# Designing a minibinder against a predicted phosphoribosyltransferase

The target was a predicted phosphoribosyltransferase from Actinomycetes.

Target sequence: MIFRDRTEAGRLLAERVAETVGEGEHALVLALPRGGLPVAAPIAERLGADLDIVVVRKLGAPGWSEFGVGAIAEDGPPVYDRDNLRYARTTEQDMAETLAAERAELHRRVHRYRGSRPAPPVTGRVVVLVDDGLATGVTAHAALRWIRGRDPARVLLAVPVCAPQARDLLAPETDGVICLSAPPEFSAVGYWYEDFGQLTDDDVDEVLRRFHHALK

Starting binder sequence: MEEEYRGVLRYLNDEEKEILRQVYEEAEEAGNLDPFDINKEFSERAGIKDESRFDVLSLQFRAVEYAEEAAQ

A model of the two together, with the target as the first chain:
């Protein structure tokens, strides 16, 4: 299955999410920026849910930034991929400098997207975490750990496309994983979209403004 | 090199491919074909800023070590 764009994928995904989450549940849809936003918006509209973001950063191996060994979300603890740490000959202790740098960048991004708004009100909510796809799943894993640490009523992970291994890794961290396609020969998220353009910070702002007037 | 790094090469532009070939040749001349050393030197020289490729590159780099085992 190849989607036209993120918005179409989100509309299709919204119908599957609505099978398990009702409008009366007062759900909170959380997107992984940036690509998760246009997927999440149709879902939040379909459910009558609130929409917000979870800010995440990947952690690259020291001296090898392309090779992902973990992620952080918000003020949460790092999540590491132990196999990739071992392959990169890196311990969690070796990650201290990288982690400090990535926390600083994450805090700047939180301020950029959220300004003075509070963190998403996760506690007691039905949370639907959304991204445009799962390759390794490490950023979604970090986001799920942050969400679970805030005691949601339940947490679902919803993506249009995922690597089967990422789905299997994340399933124990959720109350359910919803994906429209789990191709065995997964390559990159963008391969499953005809239009997979890069999003800007202004694109994120525009989507969030549509939903945040309810904070008044 | 072409066989060991086939997966990685699919996701590199022509300039990045040439950098990897150069790093690999230097490693051959030095008598050290450890993928860890090659991959880190490539990363430093290439300076890839396009984070959208990092997930797939991470997976492909993870696969590199098997070429020497297959030759045995």
């Amino acid at each position: 299955m190849i989607f036209r764009d993120r918005t179409e994928a989100g509309r299709l995904l919204a119908e599957r999410v609505a099978e398990t989450v009702g409008e009366g549940e007062h759900a909170l849809v959380l997107a992984l920026p940036r690509g998760g936003l246009p997927v999440a918006a149709p879902i939040a509209e379909r459910l009558g849910a609130d929409l917000d973001i979870v800010v995440v950063r990947k952690l690259g191996a020291p001296g090898w930034s392309e090779f992902g060994v973990g992620a952080i979300a918000e003020d949460g603890p790092p999540v590491y991929d132990r196999d990739n740490l071992r392959y990169a000959r890196t311990t969690e202790q070796d990650m201290a400098e990288t982690l400090a740098a990535e926390r600083a960048e994450l805090h700047r991004r939180v301020h950029r997207y959220r300004g003075s708004r509070p963190a998403p009100p996760v506690t007691g909510r039905v949370v639907v975490l959304v991204d445009d796809g799962l390759a390794t799943g490490v950023t979604a894993h970090a986001a799920l750990r942050w969400i679970r640490g805030r005691d949601p009523a339940r947490v679902l992970l919803a993506v249009p496309v995922c690597a089967p291994q990422a789905r299997d890794l994340l399933a124990p961290e959720t109350d359910g994983v919803i994906c429209l396609s789990a191709p065995p020969e997964f390559s990159a998220v963008g391969y499953w979209y005809e239009d997979f353009g890069q999003l800007t910070d202004d694109d994120v702002d525009e989507v969030l403004r549509r939903f945040h007037h309810a904070l008044k | 090199m072409e066989e060991e790094y086939r997966g990685v090469l699919r996701y590199l532009n022509d300039e990045e491919k040439e950098i990897l070939r150069q790093v690999y040749e230097e490693a051959e001349e030095a008598g050290n074909l450890d993928p860890f050393d090659i991959n880190k030197e490539f990363s430093e020289r290439a300076g890839i800023k396009d984070e959208s490729r990092f997930d797939v590159l991470s997976l492909q780099f993870r696969a590199v070590e098997y070429a020497e085992e297959a030759a045995q």

All structures and effects on binding were computed, not measured.

## Trial 1: S52->L

S52, in the binder's fourth helix, only grazed the target's Q198. With S52->L, predicted affinity fell sharply, and the starting design was retained. The variant could not be placed reliably on the target. Leucine may have been too bulky or too hydrophobic for this spot, though so slight an original contact explained little.

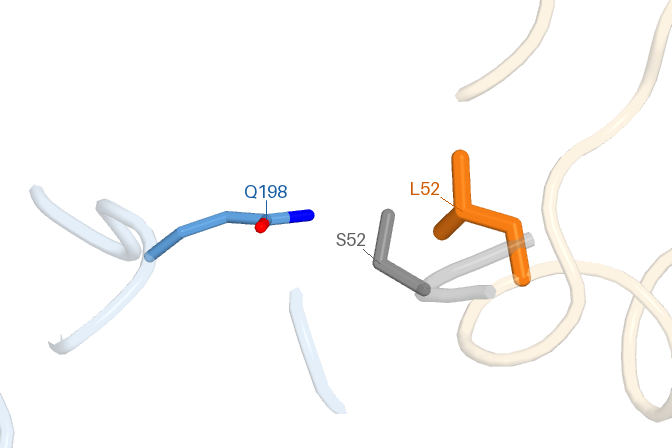
S52->L beside target Q198, with the old side chain in gray, the new one in orange and the target in blue. These views use one predicted model apiece and draw its polar contacts as dashes; only those that persist from model to model count as bonds in the text.

## Trial 2: S43->G and I48->V

This trial paired S43->G in helix 3 with I48->V in the following loop. The serine had rested against target W64 and hydrogen-bonded to target E66, which the isoleucine just brushed.

The pair scored below the starting design and was dropped. No trustworthy model of the complex emerged. Glycine lacks the hydroxyl and tends to loosen helices, a plausible cause, but the two mutations were not tested separately.

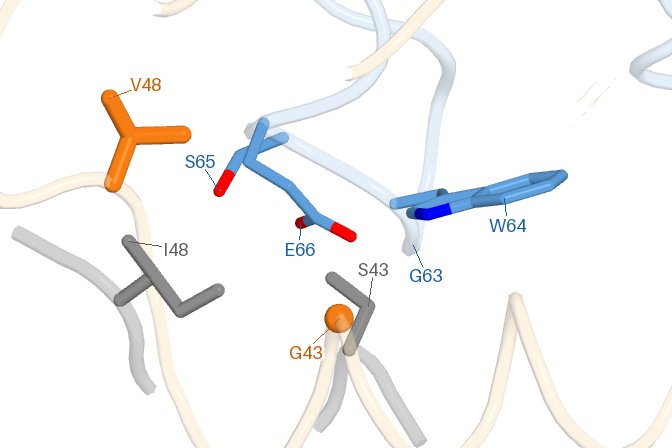
S43->G and I48->V with target G63, W64, S65 and E66.

## Trial 3: R62->I

Binder R62, in helix 4, lay against the target's aromatic F67 and Y87. R62->I greatly reduced predicted binding and was discarded. The variant's position on the target was uncertain. Although isoleucine is hydrophobic, its short, branched side chain probably could not replace either arginine's reach or its charged tip.

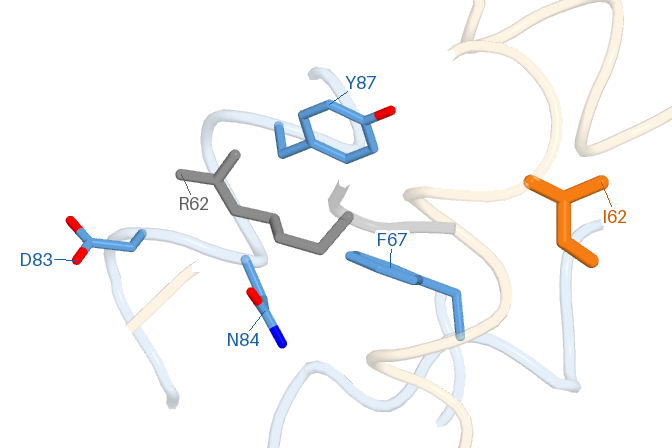
R62->I laid onto the earlier design's pose, near target F67, D83, N84 and Y87.

## Trial 4: F36->D

F36->D replaced a helix 3 ring that had packed against target A88 and R89. The variant scored far below the starting design, which remained the best design so far.

No dependable binding arrangement was found. Aspartate could in principle have paired with target R89, but losing a broad hydrophobic surface apparently outweighed any such attraction.

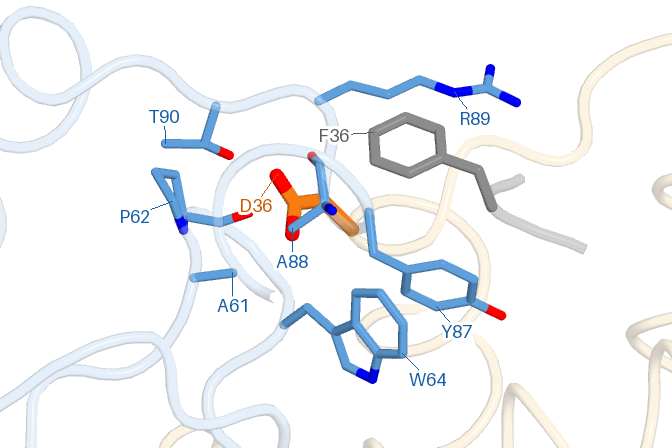
F36->D laid onto the earlier design's pose, among target residues including W64, Y87, A88 and R89.

## Trial 5: F61->M

In helix 4, F61 pressed against target W64 and F67 and made a backbone hydrogen bond to target Y87. Predicted binding was essentially unchanged by F61->M, and the mutation was not kept.

Methionine only skimmed target W64 and Y87, and the binder shifted. It lost contacts through N39 and K40 but gained others, including a salt bridge from its R10 to target E185 and packing of its F36 on target W64. These changes may have cancelled out.

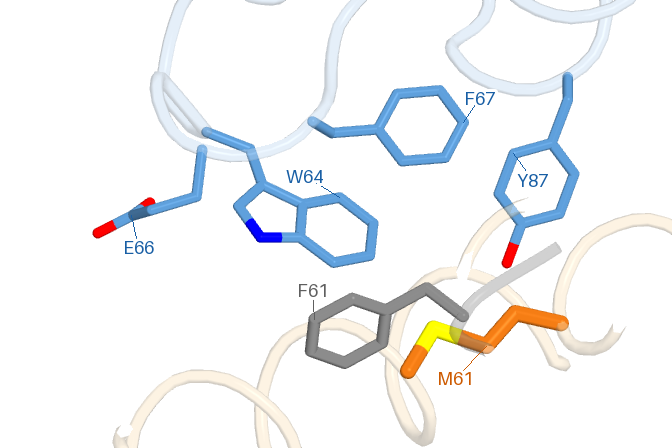
F61->M with target W64, E66, F67 and Y87.

## Trial 6: A63->Q

A63, also in helix 4, had no persistent contact with the target. With A63->Q, predicted affinity rose sharply, and this became the best design so far.

Glutamine made no lasting contact either, but the binder settled differently. Its Y11 packed against target S187, its P35 backbone hydrogen-bonded to target Y87, and its F36 traded target R89 for W64. Binder K40 let go of target P62 and G63. The benefit was presumably indirect, perhaps through the arrangement of the binder's helices; local contacts did not explain it.

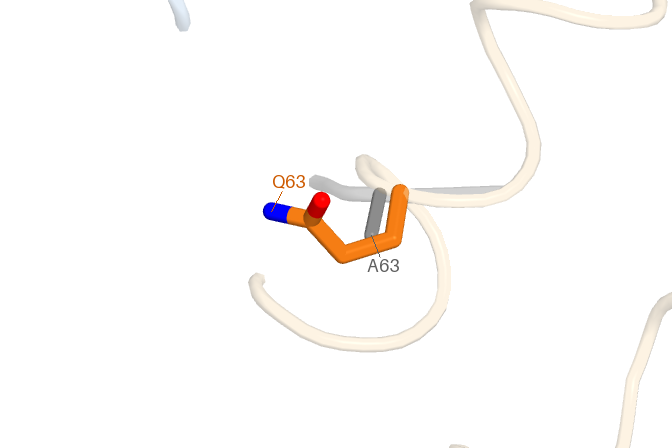
A63->Q with the old binder laid onto the new pose and no target residue near enough to draw.

## Trial 7: L59->M and R62->S

L59->M and R62->S both altered helix 4. L59 had leaned on target T136. In the best design so far, R62 formed salt bridges with target D81 and D83, hydrogen-bonded to target N84 and packed against target D83 and Y87.

Predicted binding was reduced, so neither mutation went forward. Methionine still met T136, whereas serine kept only the Y87 contact. The lost salt bridges were the likelier cause, consistent with R62->I, although a cost from methionine could not be excluded.

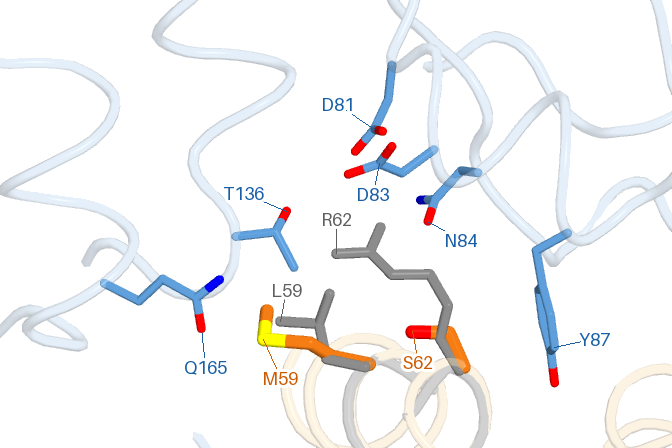
L59->M and R62->S with target D81, D83, N84, Y87, T136 and Q165.

## Trial 8: N39->Q

N39->Q lengthened a helix 3 side chain that had rested on target W64. The variant scored above the best design so far and took its place.

Glutamine preserved the W64 packing and added a hydrogen bond to target Y87. The extra methylene probably let the same amide group reach a partner that asparagine could not.

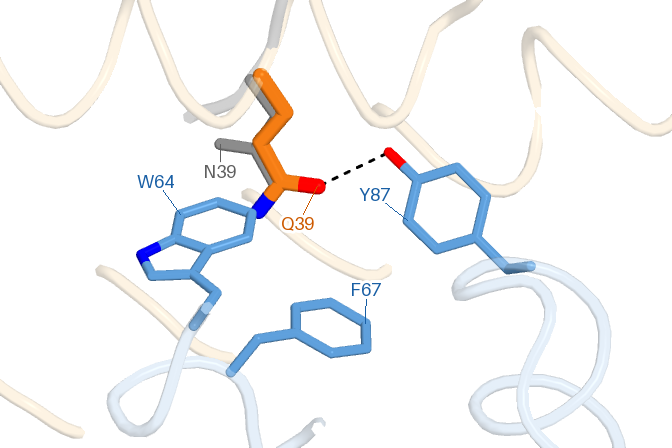
N39->Q with target W64, F67 and Y87.

## Trial 9: K40->M and E65->L

K40->M and E65->L made two charged binder residues hydrophobic. K40, in helix 3, had hydrogen-bonded to the backbone of target G63 and lain against target W64. E65, in helix 4, had packed on target Y87 and formed a salt bridge with target R89.

Predicted affinity hardly moved, and the pair was set aside. M40 packed against target W64 and F67, and L65 still met Y87, but both polar interactions disappeared. Binder Q39 and F54 also lost their packing on W64. The new hydrophobic contact may have just offset these losses.

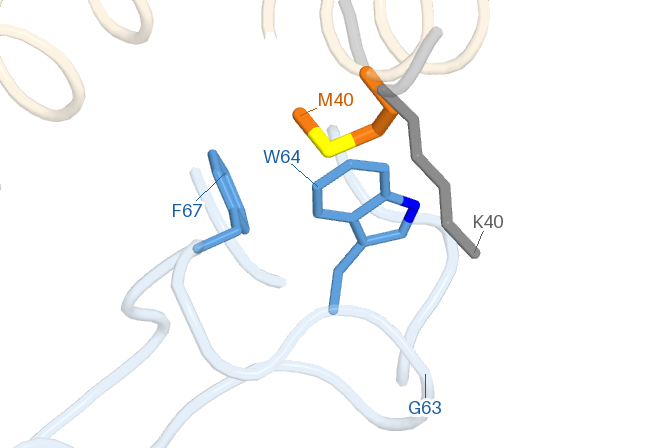
K40->M with target G63, W64 and F67.

## Trial 10: E65->D and Y66->F

E65->D and Y66->F trimmed neighboring side chains in helix 4. E65 had engaged target Y87 and R89, while Y66 had both packed against and hydrogen-bonded to target D83.

Together they improved predicted binding, and both were carried forward. D65 retained the Y87 packing and the R89 salt bridge. F66 gave up the hydrogen bond but lay against target R86 as well as D83. A shorter acid may have been less costly to hold in place, or the ring may have fitted better without its hydroxyl. Neither mutation could be credited alone.

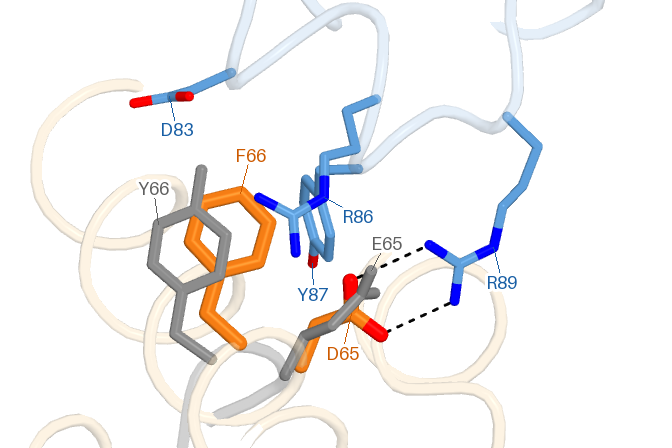
E65->D and Y66->F with target D83, R86, Y87 and R89.

## Trial 11: E69->Y

Near the end of helix 4, E69 formed a salt bridge with target R86. E69->Y was expected to hurt binding severely and was rejected.

Tyrosine found no stable partner, and binder D65 lost its hold on target Y87 and R89. New contacts, including a salt bridge from binder D37 to target R89, did not compensate. The rigid ring probably failed to engage R86 and unsettled the neighboring interactions.

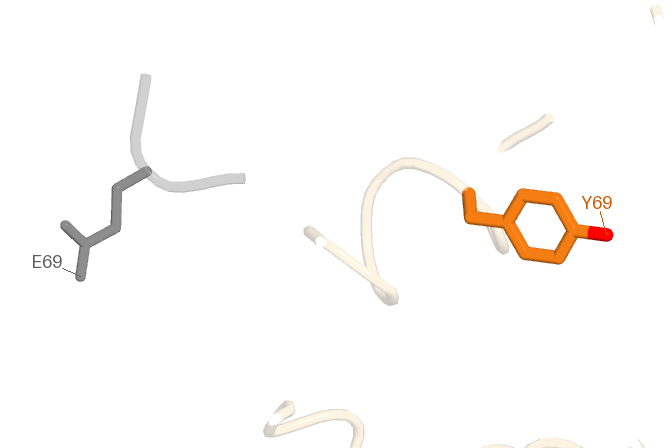
E69->Y with the old binder laid onto the new pose and no target residue within drawing range.

## Trial 12: P35->Y

P35, at the start of helix 3, hydrogen-bonded through its backbone to target Y87. P35->Y scored about level with the best design so far, so proline stayed.

The new tyrosine touched Y87 only lightly. Binder S43 gained packing on target W64 and binder F66 on Y87, while binder D65 lost its salt bridge to target R89. The larger side chain seemed to redistribute contacts without adding much of its own.

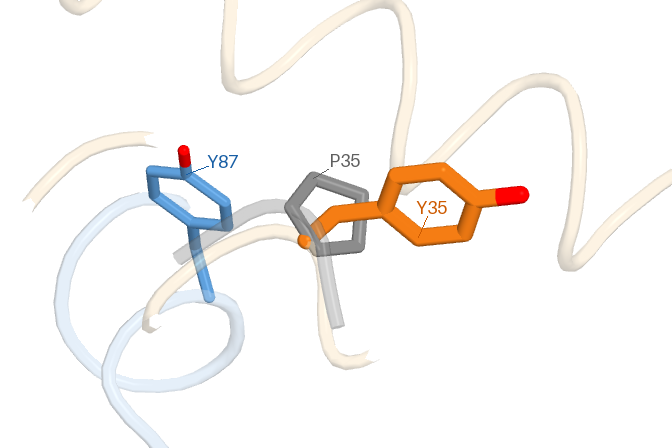
P35->Y beside target Y87.

## Trial 13: S58->H

The small S58 of helix 4 sat against target F67. Predicted affinity fell steeply with S58->H, and the mutation was discarded.

Histidine touched more of the target, packing on F67, N84 and Y87 and hydrogen-bonding to N84. However, binder R62 lost its salt bridge to target D83 and its packing on N84. The ring probably intruded on space the arginine needed, gaining contacts at the expense of more valuable ones.

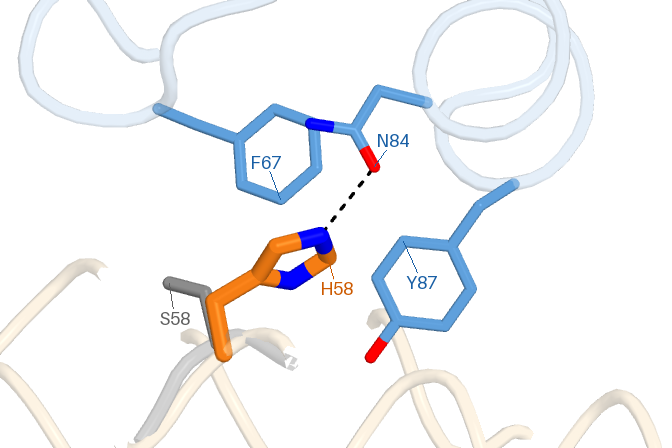
S58->H with target F67, N84 and Y87.

## Trial 14: Q39->H

Q39->H changed the helix 3 glutamine that had packed on target W64 and hydrogen-bonded to target Y87. Predicted binding stayed about the same, and glutamine was retained.

Histidine reproduced both interactions and added packing against target F67 and Y87, although the binder's P35 backbone lost its bond to Y87. Either side chain apparently served, as both could place a polar group within reach of that tyrosine.

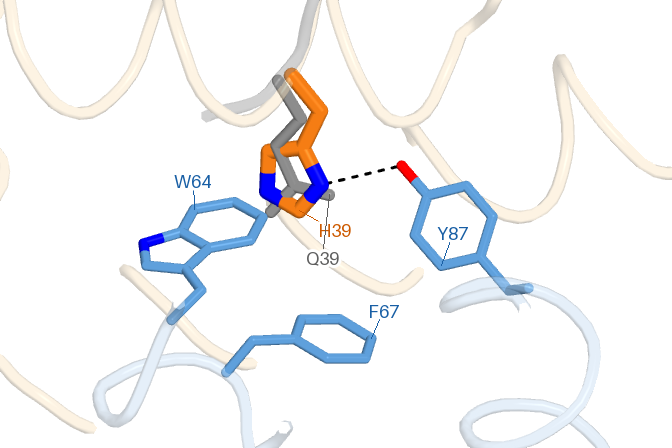
Q39->H with target W64, F67 and Y87.

## Trial 15: E69->R

E69->R reversed the charge of the helix 4 residue that had paired with target R86. It was expected neither to help nor to hurt appreciably, and was not adopted.

Despite lying near the like charges of target R86 and R89, the new arginine packed against R86 and hydrogen-bonded to its backbone. The salt bridge therefore seemed replaceable. Glutamate and arginine, unlike tyrosine, both stayed in touch with R86, which may have mattered more than charge.

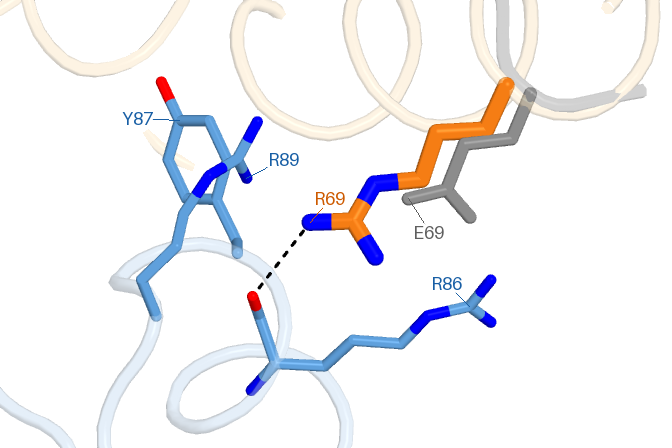
E69->R with target R86, Y87 and R89.

## The resulting design and its lessons

The best design overall came from trial 10. It carried A63->Q, N39->Q, E65->D and Y66->F, and its predicted binding was far better than that of the starting design, with a confidently modelled interface.

Final binder sequence: MEEEYRGVLRYLNDEEKEILRQVYEEAEEAGNLDPFDIQKEFSERAGIKDESRFDVLSLQFRQVDFAEEAAQ

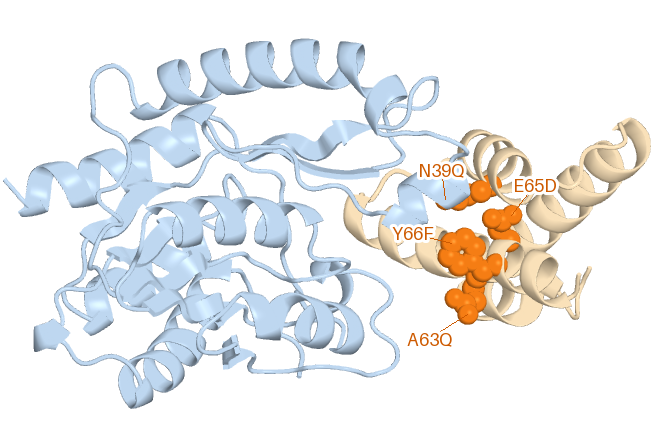
The whole final complex, with the target in pale blue, the binder in pale orange and the side chains that differ from the start as orange spheres.

The predictions favored a binder whose third and fourth helices covered the target's aromatic W64, F67 and Y87 and complemented the surrounding charges. In helix 3, this meant a large hydrophobic residue such as phenylalanine at 36, and glutamine or histidine at 39 to hydrogen-bond to target Y87.

In helix 4, they favored arginine at 62, facing target D81 and D83, and a small residue at 58 that left it room. Binder D65 and F66 were favored as a pair against target D83, R86, Y87 and R89, and position 69 suited a flexible side chain of either charge that could reach target R86. Glutamine at binder position 63 brought a large predicted gain without a steady target contact. The binder's acidic E51 and D55 paired with target K58, and its F54 lay on the aromatic patch, but these were never varied.

Binder positions 35 and 61, and 40 and 65 together, tolerated the substitutions P35->Y, F61->M, and K40->M with E65->L without predicted benefit. The predictions argued against leucine at 52, aspartate at 36, a short uncharged residue at 62, a bulky ring at 58 or 69, and S43->G combined with I48->V.